Interviewer: A tryptophan and an arginine sit on strands at this site, flanked by helices and proline-bearing loops. The target is an IS110 family transposase from Gammaproteobacteria.

Its sequence is: MPSVIGIDIAKHTFDLAALQPNCKYRTKAKLANDKAGFAVLRDWLNKHSEPGAWVVMEATGIHHEALAEWLLEQGYRVCVLNPAQIAHYARSQLQRVKTDKVDAKLIAEYGERHQDELRPWQPEPRAVKR

The starting design, a 76-residue minibinder, is: DARAEYSRYLERLERSGRLSPADRPYHEYMLELGIRRGAREFLRSPAFRRYMAAAGIAPDSPEYREIVRLIREAAQ

Structure prediction before any mutation:
């Protein structure tokens, strides 16, 4: 079962990809970037990912924040990559991949290769918690 | 206080190699979830089980029992 799931998130939708043990990607596209799509993702993760799997995404202004925070509340490990970091990786793979486009597969690949270096994303401490 | 006791326990687990630095922040967050949702509801939830499993903390371990006890105490 996959230990890393890559998420390519946009304003209204997101795509996911995970590298399976058979070296093929399992993918799902055009999930709504709202609670309905989050529930679809959770059901997918329950079926297809191992406990302790990383959910990896790229920072996209504010559009990733709702999903990232919701995943933490559901008990998932979350890593949010700096856009420059993933763009640099995409360019380093250009000859092999034939494009520098960042997508869910590329994000999943990055996470797999750098699994020991992934850093947990945390929401900012909320003053209202006091 | 119970919050400080929990944080000190997690520090001990991390220093002894029983909790990775990558998992420590999620376990700090678990205390807040337990307080916010109530210990009974949170400790029965899939979220609690996922974080414990991700850290490799078995349900029959002394670490599991102590984390449960501390969350209950803090969420009173």
């Amino acid at each position: 079962m996959p230990s890393v799931i890559g998420i390519d998130i946009a304003k209204h939708t997101f795509d996911l990809a995970a590298l399976q043990p058979n070296c093929k990607y399992r993918t799902k596209a055009k999930l709504a970037n709202d609670k309905a799509g989050f529930a679809v993702l959770r059901d997918w993760l329950n079926k297809h990912s191992e406990p302790g799997a990383w959910v990896v995404m790229e920072a996209t202004g504010i559009h990733h924040e709702a999903l990232a925070e919701w995943l933490l509340e559901q008990g998932y490990r979350v890593c949010v990559l700096n856009p420059a970091q993933i763009a640099h990786y995409a360019r380093s793979q250009l000859q092999r991949v034939k494009t520098d486009k960042v997508d869910a597969k590329l994000i999943a690949e990055y996470g797999e290769r750098h699994q020991d270096e992934l850093r947990p994303w945390q929401p900012e401490p909320r003053a209202v918690k006091r | 206080d119970a919050r400080a006791e929990y944080s000190r326990y997690l520090e001990r687990l991390e220093r002894s190699g029983r909790l990775s630095p990558a998992d420590r922040p999620y376990h700090e967050y678990m205390l807040e979830l337990g307080i916010r949702r109530g210990a009974r509801e949170f400790l029965r939830s899939p979220a609690f089980r996922r974080y414990m499993a991700a850290a490799g903390i078995a349900p029959d371990s002394p670490e599991y029992r102590e984390i449960v006890r501390l969350i209950r105490e803090a969420a009173q």

How do they meet?

Designer: Every structure and binding verdict here comes from computation, with no measurement behind it. On binder helix 2, Asp23 and Arg36 form salt bridges with target Arg77 and Glu73 respectively, while Pro25 and Tyr26 rest against target Pro120. On helix 4, Arg50 and Tyr51 cover target Gly75 and Tyr76. Each candidate is compared with the parent, the best design so far.

Interviewer: What happens with D23N, P25I, L33F and A53S together?

Designer: Predicted binding is greatly reduced, and the candidate has no reliable placement. Asn23 lacks the charge that pairs with target Arg77, and Ile25 replaces the ring lying against target Pro120. Either could matter, but the mutations cannot be judged separately.

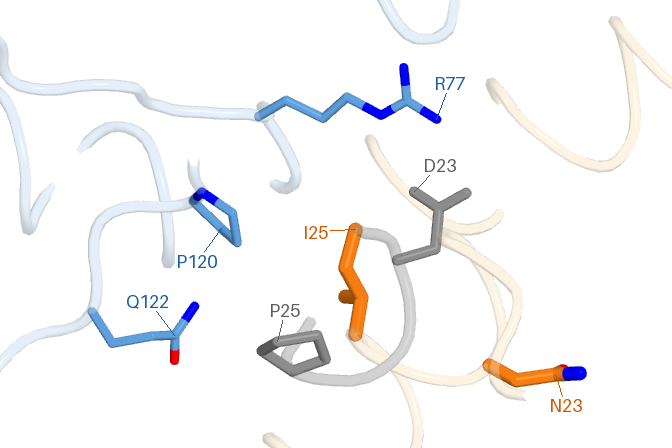
D23N and P25I, laid onto the parent's pose near target Arg77, Pro120 and Gln122, with old side chains gray, new ones orange and target residues blue. Throughout, dashed lines are the polar contacts of just the one model drawn; the text follows the consensus of the predictions, so the two can differ.

Interviewer: What about R50M alone?

Designer: It scores far below the parent, with no dependable pose. Binder Arg50 hydrogen-bonds to target Asn46, Tyr76 and the Gln74 backbone. Methionine is also long and flexible but has no side-chain donor, which suggests that the polar tip matters.

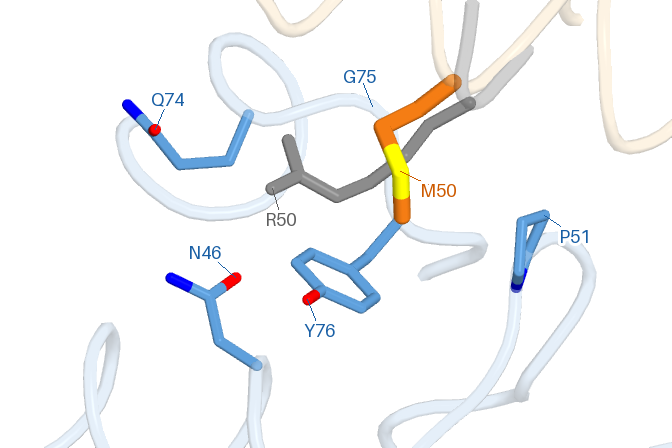
R50M beside target Asn46, Gln74 and Tyr76.

Interviewer: And R50K?

Designer: This is a poorer predicted binder. Lysine keeps the charge, the bond to target Asn46 and the packing against Gly75 and Tyr76, but loses the bonds to Tyr76 and Gln74. Binder Tyr51 also stops packing against target Tyr76. Charge alone apparently cannot replace arginine's broad fan of hydrogen-bond donors.

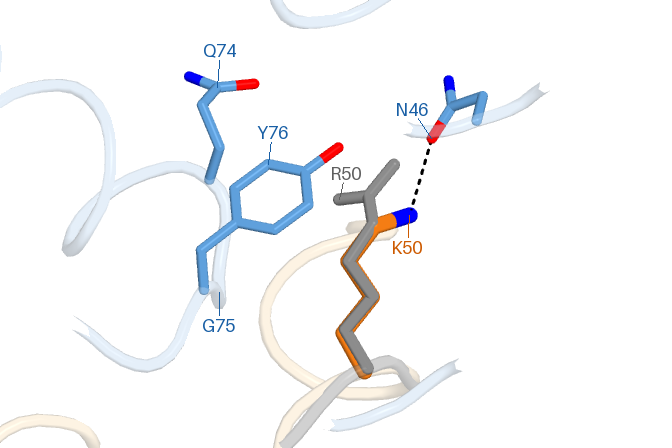
R50K with target Asn46, Gln74, Gly75 and Tyr76.

Interviewer: How does the combination Y26L, E32P, R50F and Y51E fare?

Designer: It comes out far behind in the prediction and cannot be placed with confidence. The hydrogen-bonding groups of binder Tyr26, Arg50 and Tyr51 are all replaced, and proline may disrupt helix 2. No single mutation can take the blame.

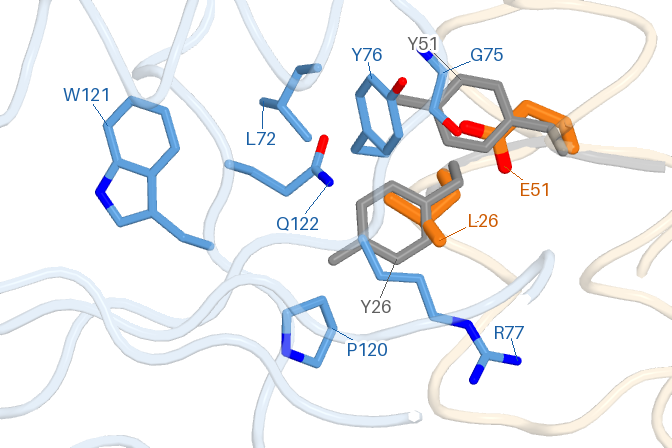
Y26L and Y51E, laid onto the parent's pose near target Leu72, Tyr76, Arg77 and Pro120.

Interviewer: What does A54W do on helix 4?

Designer: Predicted binding is reduced. The binder's alanine only grazes target Gly52 and Arg77, whereas tryptophan packs against both and against Pro51. However, binder Tyr51 loses its packing and hydrogen bond with target Tyr76, so the large ring may gain its contacts at a neighbor's expense.

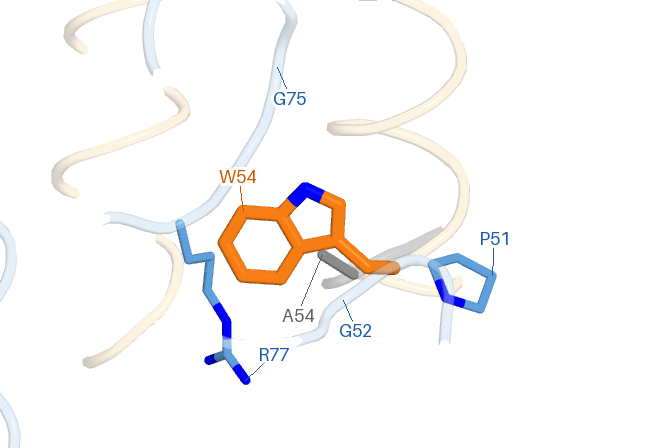
A54W beside target Pro51, Gly52 and Arg77.

Interviewer: And A54H at the same position?

Designer: It also scores below the parent. Histidine merely brushes target Pro51, Gly52, Gly75 and Arg77. Meanwhile, binder Arg50 loses its bond to target Asn46, and binder Tyr51 its packing against target Tyr76.

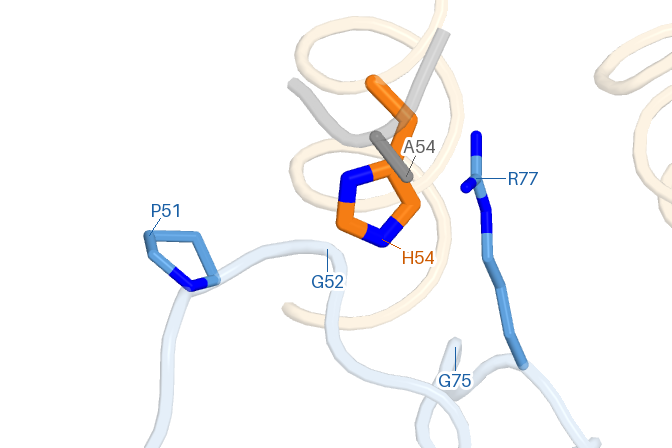
A54H with target Pro51, Gly52, Gly75 and Arg77.

Interviewer: On helix 2, what comes of Y26H?

Designer: Predicted binding is improved, and this becomes the parent. Histidine gives up tyrosine's hydrogen bond to the target Val78 backbone, but keeps the packing against Leu72, Arg77 and Pro120. Both it and binder Ala22 now meet target Trp54, although binder Tyr51 loses its hold on target Tyr76. The smaller ring may let the helix settle toward the tryptophan.

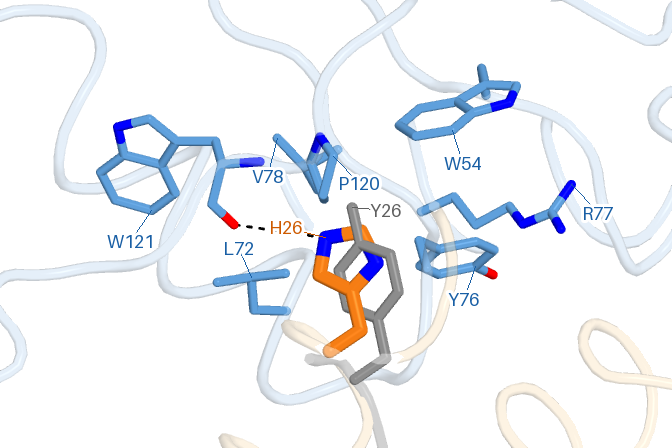
Y26H among target Trp54, Leu72, Arg77, Val78 and Pro120.

Interviewer: With His26 in place, how does A54M do?

Designer: It is a much poorer predicted binder. Methionine presses against target Gly52 and Arg77, which alanine hardly reaches. Binder Arg36 gains a salt bridge to target Glu69, and binder Arg50 gains bonds to the target backbone but loses Asn46. Binder His26 and Tyr29 also come away from target Trp54 and Glu73 respectively. Bulk here seems to rearrange the interface, though the contacts do not explain so large a drop.

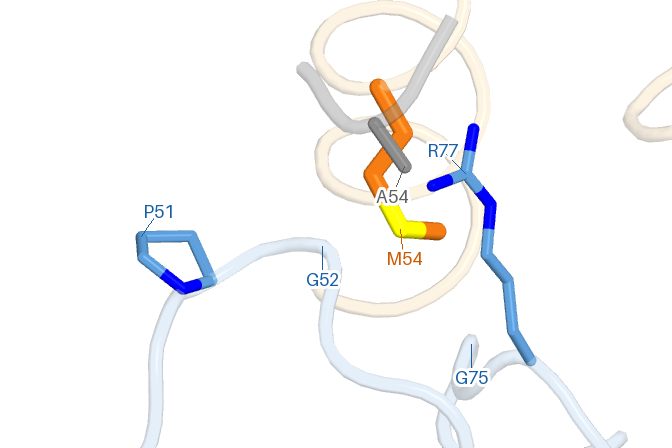
A54M near target Pro51, Gly52 and Arg77.

Interviewer: What about H26L?

Designer: It comes out ahead in the prediction and is carried forward. Leucine stays against target Arg77 and Pro120 but no longer packs with Trp54 or Leu72, and binder Tyr29 loses contact with target Glu73. A nonpolar side chain may suit the proline ring and arginine's hydrocarbon stem, but the contacts alone do not account for the gain.

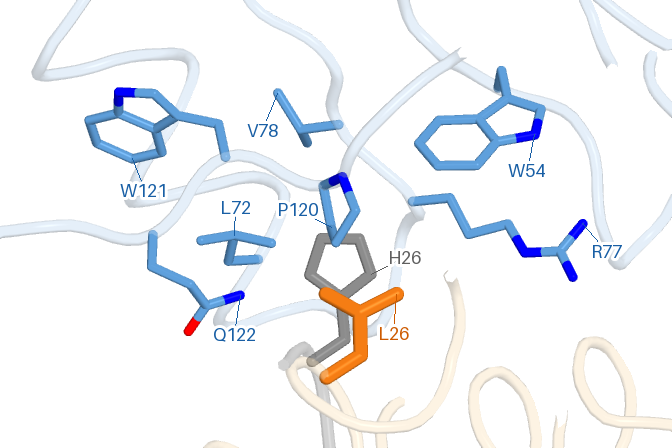
H26L with target Trp54, Leu72, Arg77 and Pro120.

Interviewer: How do P25L, Y29I, L33A and R50M work out together?

Designer: The candidate scores far below the parent, and its pose is uncertain. In the parent, binder Pro25 meets target Pro120, Tyr29 meets target Leu72 and Pro123, and Leu33 meets target Glu73. All are altered, along with binder Arg50. Given its earlier result, R50M might be enough, leaving the others' effects unknown.

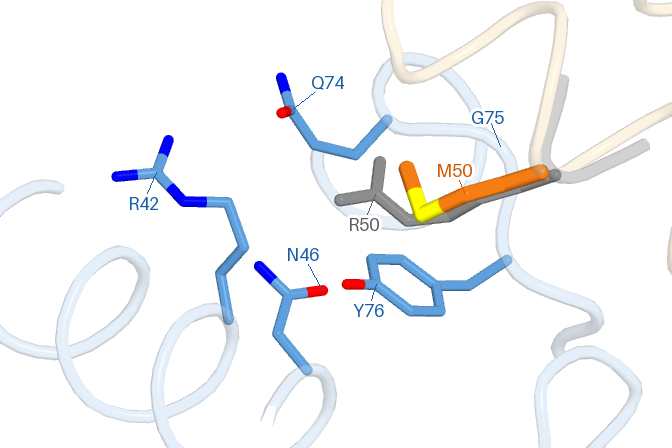
R50M, laid onto the parent's pose near target Asn46, Gln74 and Tyr76.

Interviewer: What is the effect of R12E on helix 1?

Designer: Predicted binding is essentially unchanged, so the parent stays. Neither side chain makes lasting contact with the target, which probably explains why reversing the charge is tolerated.

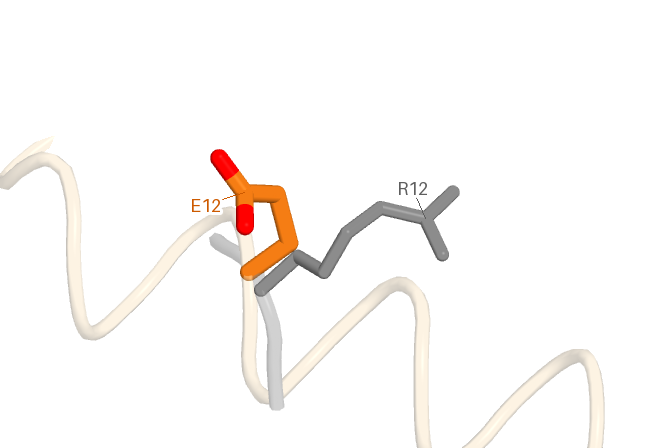
R12E, with no target residue close enough to draw.

Interviewer: And A55L on helix 4?

Designer: That one falls behind in the prediction. Neither residue steadily touches the target, yet binder Ala22 loses target Trp54 and binder Asp23 loses its salt bridge with target Arg77. Binder Arg36 also moves away from the like-charged target Arg126, evidently without compensating. The effect looks indirect, perhaps through a shift in how the helices sit.

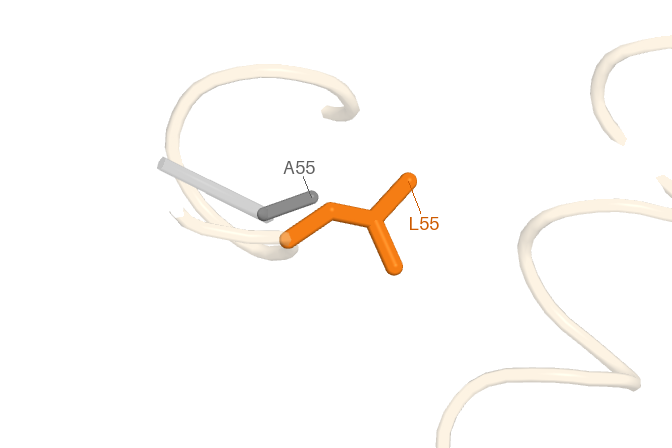
A55L, with no target residue within drawing range.

Interviewer: What happens with E5A, D23M, L26Y and M52V?

Designer: This is a better predicted binder, and all four mutations enter the parent. Met23 exchanges the salt bridge for packing across target Trp54, Arg77 and Pro120, surfaces a flexible nonpolar chain can follow. Tyr26 keeps leucine's contacts, adds target Tyr76, and hydrogen-bonds to the backbone of Gly75, whereas its partner in the starting design is Val78. Binder positions 5 and 52 stay out of steady contact.

Elsewhere, binder Ala22 moves from target Trp54 to Arg119, binder Tyr29 bonds to target Glu73, and binder Met30 meets target Gly75. Binder Tyr51 loses its bond to the target Leu72 backbone. Tyrosine's value at position 26 may depend on its neighbors, but no mutation is isolated here.

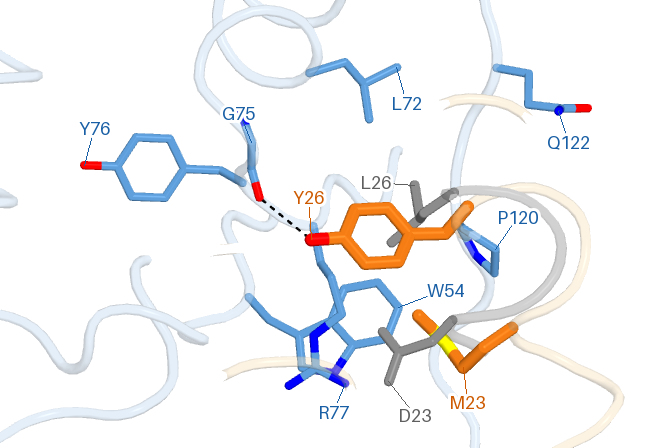
L26Y and D23M among target Trp54, Gly75, Tyr76, Arg77 and Pro120.

Interviewer: How does P46E compare?

Designer: It scores about level with the parent and is not kept. Proline and glutamate alike only skim target Gln74, so this helix 4 position seems to contribute little.

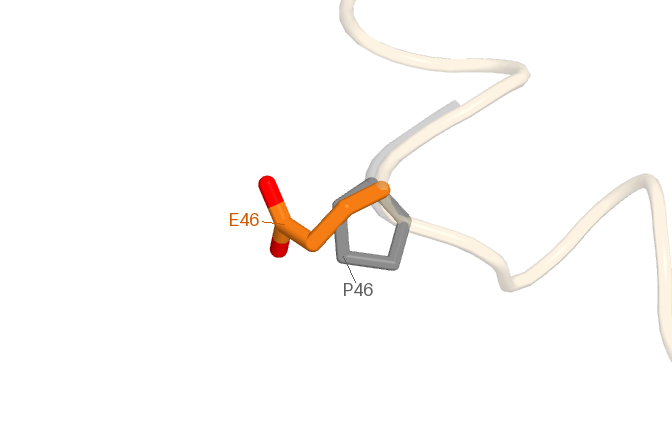
P46E, with no target residue near enough to show.

Interviewer: What does R50L give?

Designer: Reduced predicted binding. Leucine preserves the packing against target Pro51, Gly75 and Tyr76, but cannot make arginine's hydrogen bonds. Binder Tyr29 also loses its bond to target Glu73. Covering this patch appears insufficient without the polar contacts.

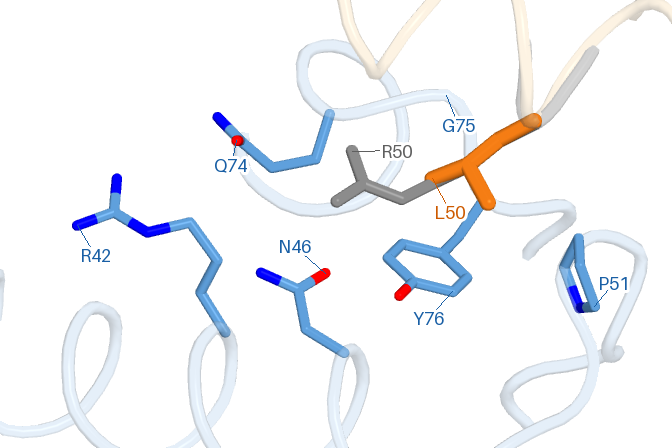
R50L beside target Asn46, Pro51, Gly75 and Tyr76.

Interviewer: And P25T on helix 2?

Designer: It comes out behind in the prediction. In this parent, Pro25 rests against target Pro120 and Gln122, and its backbone hydrogen-bonds to Gln122. Threonine keeps only the Gln122 packing, and binder Met23 loses target Pro120 too. Proline's rigid ring may help position this stretch.

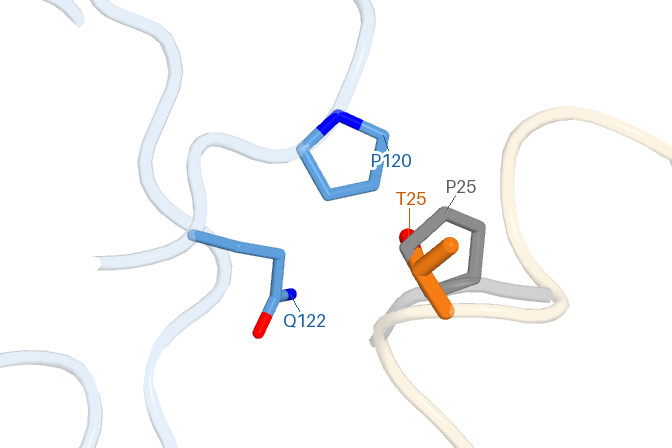
P25T with target Pro120 and Gln122.

Interviewer: Where does R50A land?

Designer: It scores below the parent. Of arginine's contacts, alanine retains only the packing against target Gly75, and binder Tyr29 again loses its bond to target Glu73. A methyl group has neither the reach nor the donors for the rest.

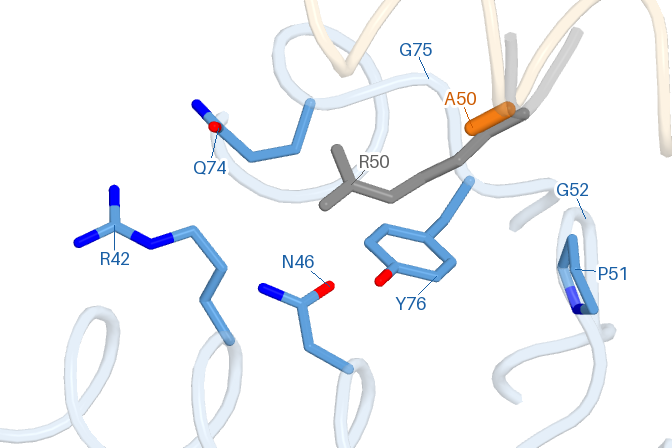
R50A near target Asn46, Gly75 and Tyr76.

Interviewer: What about M23I?

Designer: It is a poorer predicted binder. Isoleucine keeps contact with target Trp54 but misses Arg77 and Pro120. Both side chains are nonpolar, so methionine's longer, unbranched shape is the likely difference.

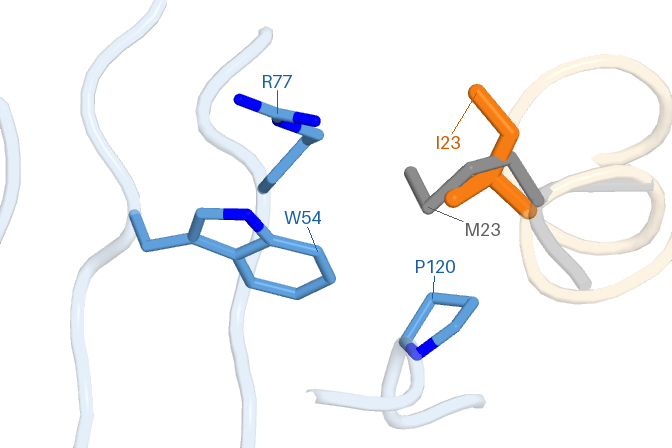
M23I with target Trp54, Arg77 and Pro120.

Interviewer: And R50F by itself?

Designer: Predicted binding is sharply reduced, with no trustworthy pose. Phenylalanine cannot reproduce the hydrogen bonds to target Asn46, Gln74 and Tyr76, and its rigid ring may fit badly. Why phenylalanine and methionine cost more than leucine or alanine is not clear from the contacts.

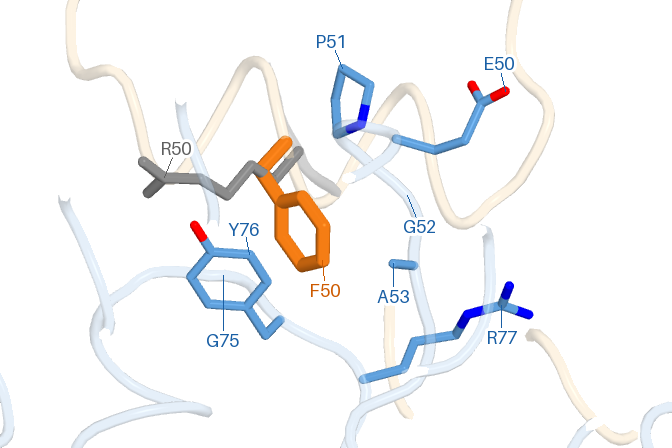
R50F, laid onto the parent's pose near target Pro51, Gly75 and Tyr76.

Interviewer: Which design is best overall?

Designer: The one carrying E5A, D23M and M52V, with position 26 back at tyrosine. It scores far above the starting design, and its interface is confidently predicted.

Its sequence is: DARAAYSRYLERLERSGRLSPAMRPYHEYMLELGIRRGAREFLRSPAFRRYVAAAGIAPDSPEYREIVRLIREAAQ

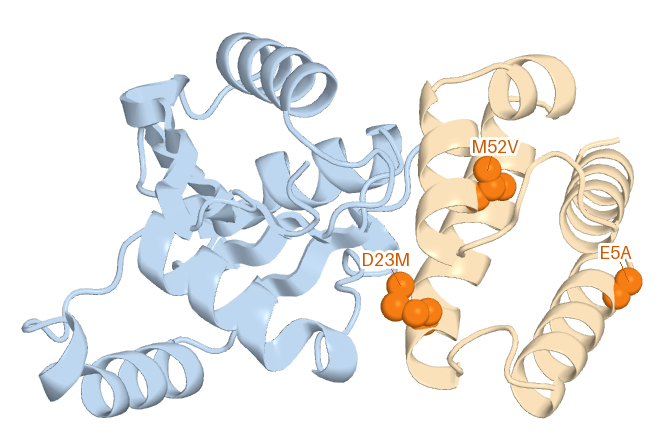
The whole final complex, with the target pale blue, the binder pale orange and side chains that differ from the start as orange spheres.

Interviewer: What does this target want from a binder?

Designer: On helix 2, the predictions favor a long, flexible, nonpolar side chain at position 23, spanning target Trp54, Arg77 and Pro120, and proline at 25 against target Pro120 and Gln122. Position 26 should cover target Arg77 and Pro120. Leucine does best there alongside Asp23, while the best design pairs tyrosine with Met23. Farther along, binder Tyr29, Leu33, Arg36 and Arg37 surround target Glu73 with hydrogen bonds, packing and positive charge, though none is varied alone.

On helix 4, they favor arginine at 50, bonding to target Asn46, Tyr76 and the Gln74 backbone, and alanine at 54 and 55. They argue against replacing that arginine, even with lysine, against shortening Met23 to isoleucine, and against enlarging those alanines, where extra bulk comes with lost contacts elsewhere.